Designing a minibinder against an Arcanobacterium ABC transporter subunit

How can a small protein cover greasy side chains when charged and polar groups lie right beside them? Burying hydrocarbon is favorable, but stripping water from a polar group costs energy unless it finds a new partner. This was the problem posed by a site on the ATP-binding protein of a PAAT-family amino acid ABC transporter from Arcanobacterium. All structures and binding changes described here were computed by a model rather than observed.

Target sequence: MMRVDSLTKRFVSKDGDDVVALNAVSVDFDPQQTTVILGPSGSGKSTLLRTLNVLETPDAGTLTVSDRTVDFSGAVTAEDKRAIRRHSAMVFQDFQLFSHLRVIDNVALGPIKALGLDKSQAHDRARKLLAQVGLAGREDSYPYQLSGGQKQRVAIARALAMEPEFLLCDEPTSALDPELAAEVRRVLAEVARGNTALIMVTHDLAFARNIADRIIFLADGAIEFDGSADEFFVTTQERIVQFRHVFDS

Starting binder sequence: DPNIIETIYLDTYFAKNEETVKKIIYLLVGFFDVDDEDADLLAKVLEIEENEDGSFNVHVKFIFREPKQ

Predicted starting complex, target first:
């Protein structure tokens, strides 16, 4: 179980205005569900997602993962971050593969460092995961030899190699051409049907409807909806109707 | 140590903004040791160079150590 309580985050914009990215947000995430976080630009959805892995540090509130609680109003130690980060892995919009390593070596890093596998064991796991993401035969390739969609599928395999309870995806297809995005979406749908809980920020409503068990809608740093995907797409709440009108067409 | 093969790579990662620098650091800490000079999978950030347009170059030294076969 992953839970945030009363998360508050403010930014000062380049214009000097206070921007409330998160306004006392409280929500828990079920390890048996796929959750999609939706909302207009500037709603706080990426800030919320990045807090779950302590990539972003809010001004106040708590994060509880398993039996460990981090209070953001106090110091967040390197040990706290390591402990929290064992439960989830992030996939970013920009792929951030290590360019000097082969595809298989990128995927094998985590198992070697964090799980104590020897190189042979880590490579066996990496081959299996690369096959699962449709990249069997690309093990010896380098990142520069891959399309953006292939790089993203390697990044997903690398994250899954850590055996996380949660896979946290921050706009995983938004930088891709439609054909390449479709391949990544298929891989993420397979993950969602598996044992890893997917938490994803996206603007792709059709994809959200396809894979989400639960939708959380953020607006102005607050949760405006939290329910099933079916309920989200039929609700008459005005802000959600407006959001669907803009993004459903 | 004559029984250890050490391989060194120098690499530079472009980051369009400070947020991307944070993502690069997050990945380095996650996959390498960053503060143990004797680690087998070590990454050292040599410099975070800010460019005139507000982008960054993150200069990293990677050290891989493994026993001779």

The 69-residue binder laid its first helix across target residues including Arg50, Phe92, Phe98 and Leu109, while its strands met the target loop from Phe98 to Leu101. Each design was made by changing the best binder so far, called the parent, and was compared with it.

(1) Phe32→Tyr + Phe64→Lys altered a binder loop residue resting on target Phe98 and Leu109, and a third-strand residue lying against target His100 and Leu101. The pair was predicted to weaken binding and was dropped. Binder Tyr32 held no steady contact, and Lys64 sat near target Lys119. Lost packing and charge repulsion may both have contributed.

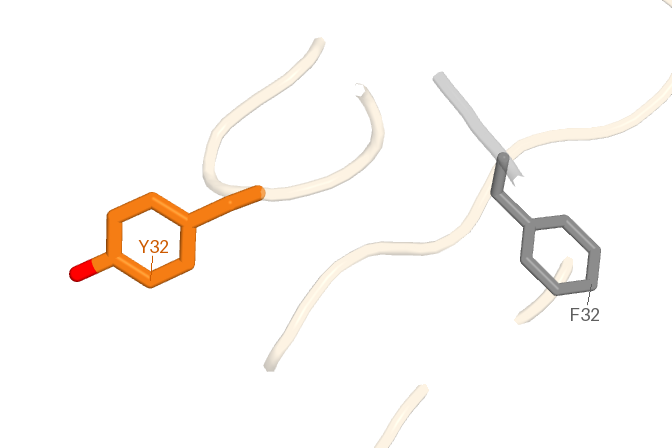
Phe32→Tyr, with the old binder overlaid on the new pose, the old side chain gray and the new orange; target residues, blue elsewhere, were too distant to draw. Each close-up shows one of several predicted models, with close polar atoms joined by dashes; only those that persist from model to model count as bonds in the text.

(2) Phe31→Asn replaced a ring on the binder's helix that nestled among target Phe98, Leu109, Gly110 and Arg158. This design was expected to be a weaker binder, so the parent stayed. The pose shifted, Asn31 only grazed target Ala78, Arg82 and Arg85, and binder Phe32 lost its packing. A small polar amide probably could not fill the largely nonpolar recess.

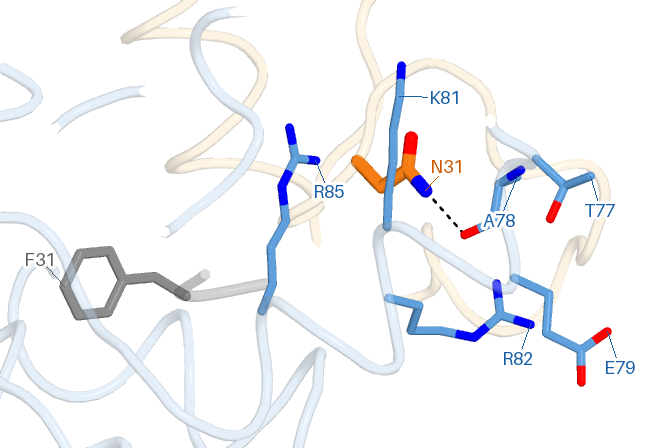
Phe31→Asn, with the old binder overlaid on the new pose, near target Ala78, Arg82 and Arg85.

(3) Tyr26→Lys + Phe32→Gln changed two binder aromatics. Helix residue Tyr26 had hydrogen-bonded to target Asn53 and also touched Leu55, Arg85, Met90 and Phe92, while Phe32 had covered target Phe98 and Leu109. Predicted binding weakened greatly, and neither change was kept. The binder could not be placed reliably, plausibly because flexible polar chains were poor substitutes for two broad rings.

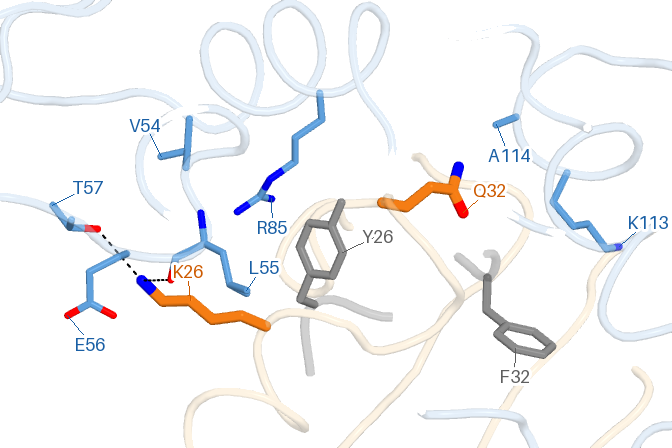
Tyr26→Lys + Phe32→Gln, with target residues including Leu55, Glu56, Arg85 and Lys113.

(4) Phe64→Tyr added a hydroxyl to the strand ring beside target His100 and Leu101. The change was predicted to strengthen binding greatly, and this design became the parent. Binder Tyr64 still lay against target His100 and now hydrogen-bonded to it. The likely benefit was that tyrosine satisfied a polar group on the histidine while preserving ring packing.

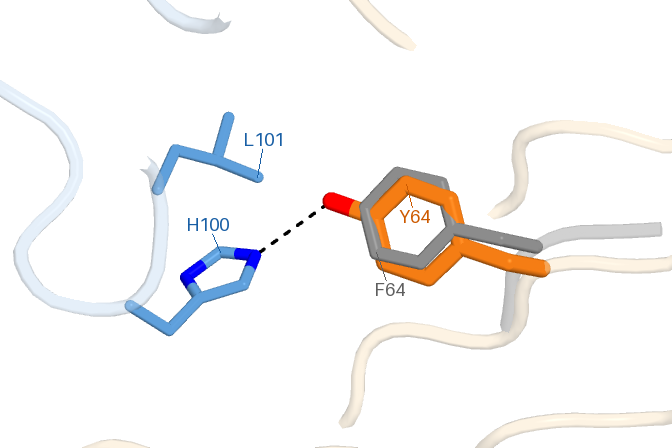
Phe64→Tyr beside target His100 and Leu101.

(5) Thr20→Ile + Ile24→Val involved two peripheral helix residues, the first brushing target Asp94 and Gln96, the second only Gln96. The result was expected to be a much weaker binder and was set aside. No dependable pose emerged, and the light original contacts did not explain so large an effect.

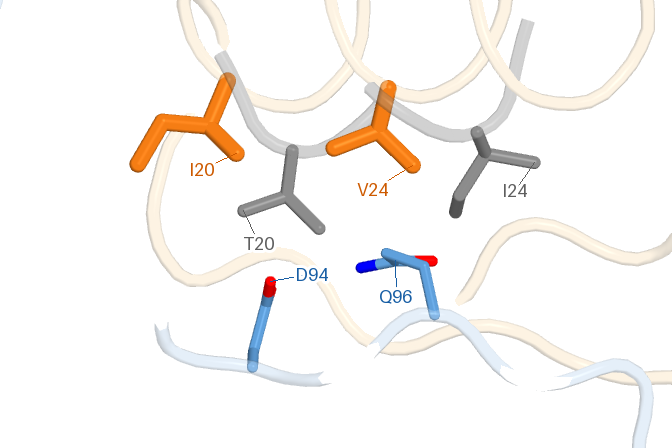
Thr20→Ile + Ile24→Val near target Asp94 and Gln96.

(6) Lys23→Ser shortened a helix residue that touched target Phe92 and formed a salt bridge with Asp94, but also sat near the positive Arg50. Predicted binding was about the same, and the parent was retained. Ser23 hydrogen-bonded to target Arg50 and still touched Phe92. Binder Glu19 traded its salt bridge to target Arg50 for a backbone hydrogen bond, while binder Lys22 paired with target Glu56. Gains and losses apparently balanced.

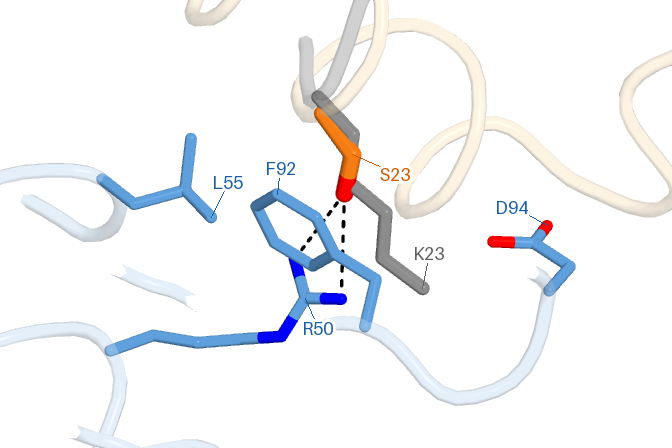
Lys23→Ser among target Arg50, Leu55, Phe92 and Asp94.

(7) Ile24→Leu + Phe62→Ser changed the helix residue grazing target Gln96 and a third-strand ring lying on target Phe98 and His100. Together they were predicted to weaken binding severely and were discarded. The model found no convincing pose. Removing the ring seemed a natural cause, but binder Ile24 had also changed in design 5, so its role could not be excluded.

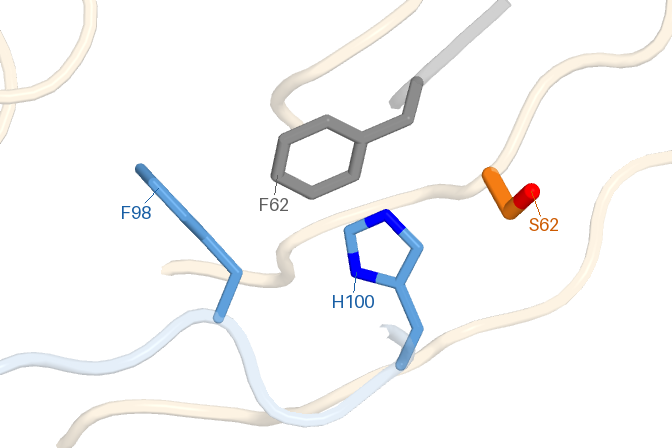
Phe62→Ser, with the variant overlaid on the earlier pose, beside target Phe98 and His100.

(8) Asp11→Gln + Phe31→Leu altered a first-strand residue hydrogen-bonded to target Ser99 and the helix ring among target Phe98, Leu109, Gly110 and Arg158. Binding was predicted to be essentially unchanged, so the parent stood. Gln11 kept the hydrogen bond and reached target His100, while Leu31 retained all the ring's partners except Gly110. Leucine probably supplied enough nonpolar bulk, although the other change could have masked a cost.

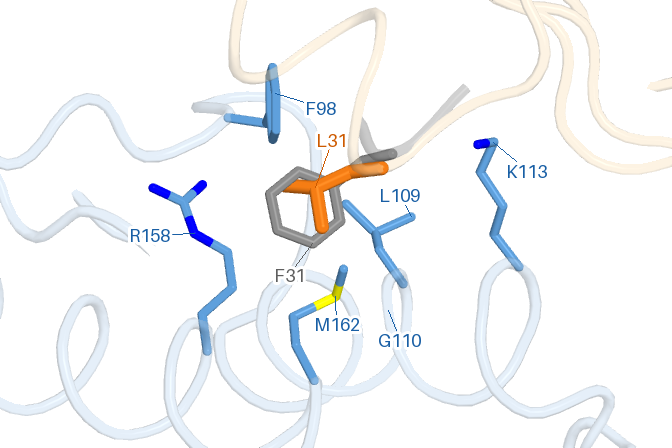
Phe31→Leu, with target residues including Phe98, Leu109, Gly110 and Arg158.

(9) Tyr9→Leu replaced a first-strand ring that leaned on target His100. A weaker binder was expected, and the change was not kept. Leu9 still touched that histidine, but binder Phe62 lost contact with target Phe98. The tyrosine may have helped organize neighboring rings in a way that new polar contacts elsewhere did not make up for.

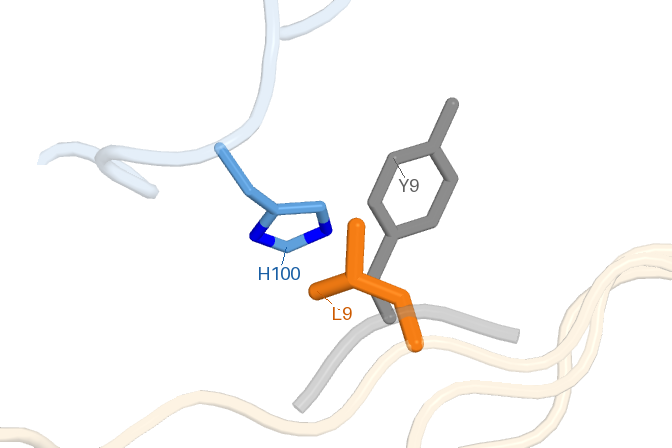
Tyr9→Leu next to target His100.

(10) Tyr26→Lys + Phe32→Gln recurred, now in the parent carrying Tyr64. As before, Tyr26 had engaged target Asn53, Leu55, Arg85, Met90 and Phe92, and Phe32 had met target Phe98 and Leu109. The pair was again predicted to weaken binding greatly and was dropped. With no reliable pose, the added hydrogen bond at binder position 64 seemed unable to compensate for losing both rings.

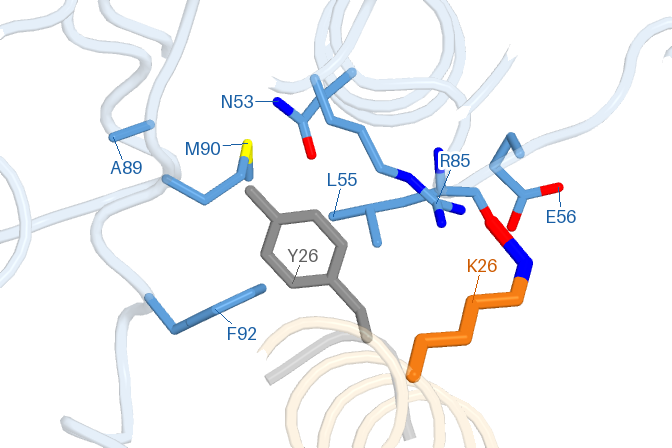
Tyr26→Lys, with target residues including Asn53, Leu55, Arg85, Met90 and Phe92.

(11) Phe32→Trp + Tyr64→His exchanged the loop ring on target Phe98 and Leu109 and the strand ring hydrogen-bonded to target His100. This design was expected to be a far weaker binder, leaving the parent in place. Its position on the target was uncertain. Tryptophan may have been too bulky, or histidine too short to make the same bond; aromatic character alone was apparently insufficient.

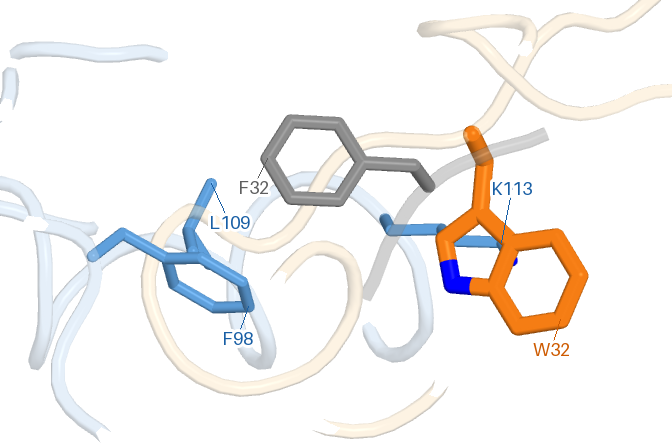
Phe32→Trp, with the variant overlaid on the earlier pose, near target Phe98, Leu109 and Lys113.

(12) Gly30→Met + Phe31→Tyr changed adjacent helix residues. The glycine had scarcely reached target Lys113, while the ring sat among target Phe98, Leu109, Gly110 and Arg158. The combination was predicted to strengthen binding and became the parent. Met30 lay against target Arg85 and Ala89, Tyr31 added target Met162 to the ring's contacts, and binder Leu41 met target Leu109. Broader packing probably helped, though neither change could be credited separately.

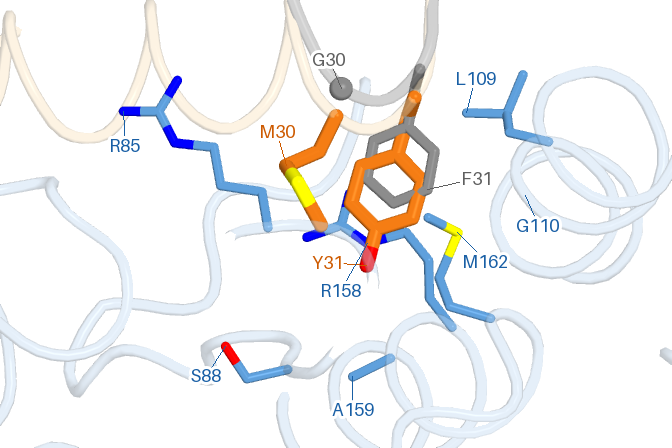
Gly30→Met + Phe31→Tyr, with target residues including Arg85, Leu109, Arg158 and Met162.

(13) Tyr31→Arg + Asp33→Glu replaced the helix ring contacting target Phe98, Leu109, Gly110, Arg158 and Met162, and lengthened a loop residue resting on target Lys113. Predicted binding weakened sharply, and both changes were dropped. Arg31 lost target Gly110 and Met162 and brought its charge close to Arg158, while Glu33 only skimmed target Lys113. Repulsion in a largely nonpolar recess was a likely contributor.

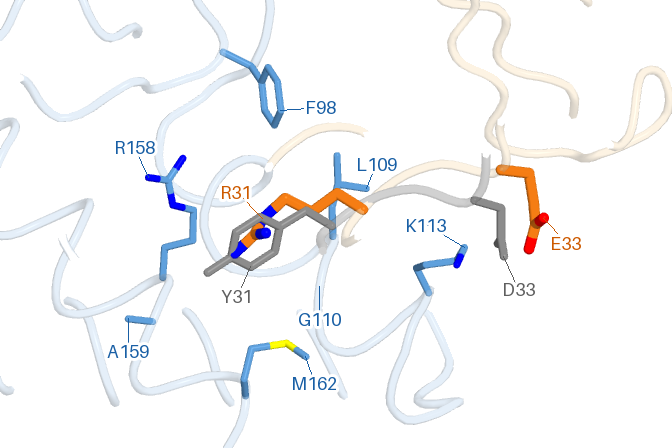
Tyr31→Arg + Asp33→Glu, with target residues including Phe98, Leu109, Lys113 and Arg158.

(14) Lys22→Phe + Leu27→Glu altered one helix residue lightly touching target Leu55 and Glu56 and another packed against target Phe92 and Gln96. The design was expected to be a weaker binder and was not carried forward. Phe22 merely brushed target Leu55. Glu27 formed a salt bridge with target Arg158, but the leucine's packing disappeared, as did contacts with target Gly110 and Leu109 from binder Tyr31 and Leu41, respectively. The ion pair perhaps could not repay those losses and the cost of dehydrating a carboxylate.

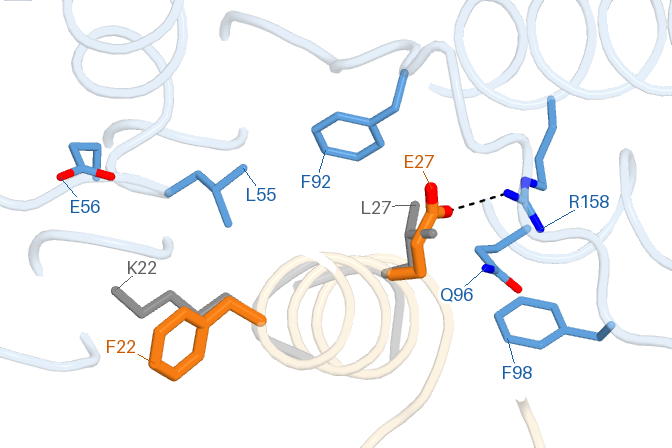
Lys22→Phe + Leu27→Glu, with target residues including Leu55, Phe92, Gln96 and Arg158.

(15) Phe32→Tyr, this time alone, added a hydroxyl to the loop ring on target Phe98 and Leu109. It was predicted to leave binding about the same, and the parent stayed. Tyr32 kept both contacts and made a backbone hydrogen bond with target Lys113. This tolerance pointed toward Phe64→Lys as the liability in design 1, although the parents differed.

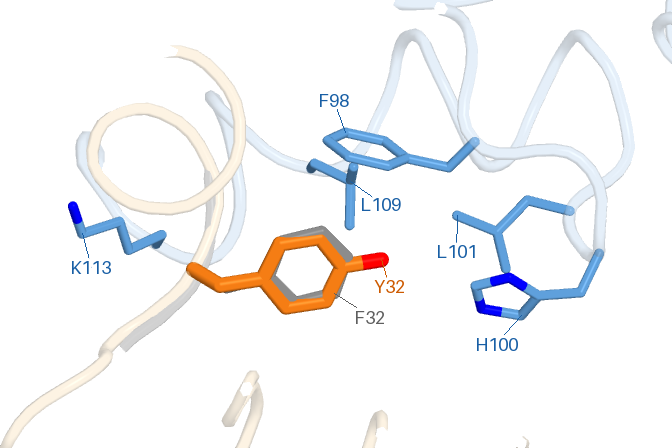
Phe32→Tyr, with target residues including Phe98, Leu109 and Lys113.

Design 12 ranked highest overall. It carried Gly30→Met + Phe31→Tyr + Phe64→Tyr, had a confidently modelled interface, and was expected to be a much stronger binder than the starting design.

Final binder sequence: DPNIIETIYLDTYFAKNEETVKKIIYLLVMYFDVDDEDADLLAKVLEIEENEDGSFNVHVKFIYREPKQ

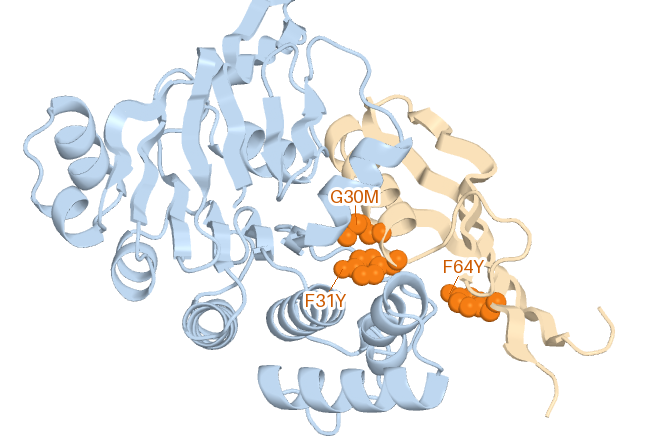
The final complex, with the target pale blue, the binder pale orange and side chains differing from the start shown as orange spheres.

For this target, the predictions favored broad nonpolar packing with well-placed hydrogen bonds. On the binder's helix, that meant Tyr26 against target Asn53 and Met90, Leu27 against target Phe92, and a bulky uncharged residue at position 31 near target Leu109 and Arg158, best as tyrosine together with Met30. Binder position 32 accepted phenylalanine or tyrosine. On the strands, the favored arrangement set binder Tyr9, Phe62 and Tyr64 around target His100, with the Tyr64 hydroxyl giving the clearest single gain. Binder positions 11 and 23 appeared to tolerate other polar residues.

The predictions disfavored asparagine at binder position 31 and leucine at 9. Paired changes argued, less directly, against charges at 27, 31 or 64, against replacing the rings at 26, 32 or 62 with polar chains, against combining Trp32 with His64, and against assuming that lightly contacting positions such as 20 and 24 were free to vary.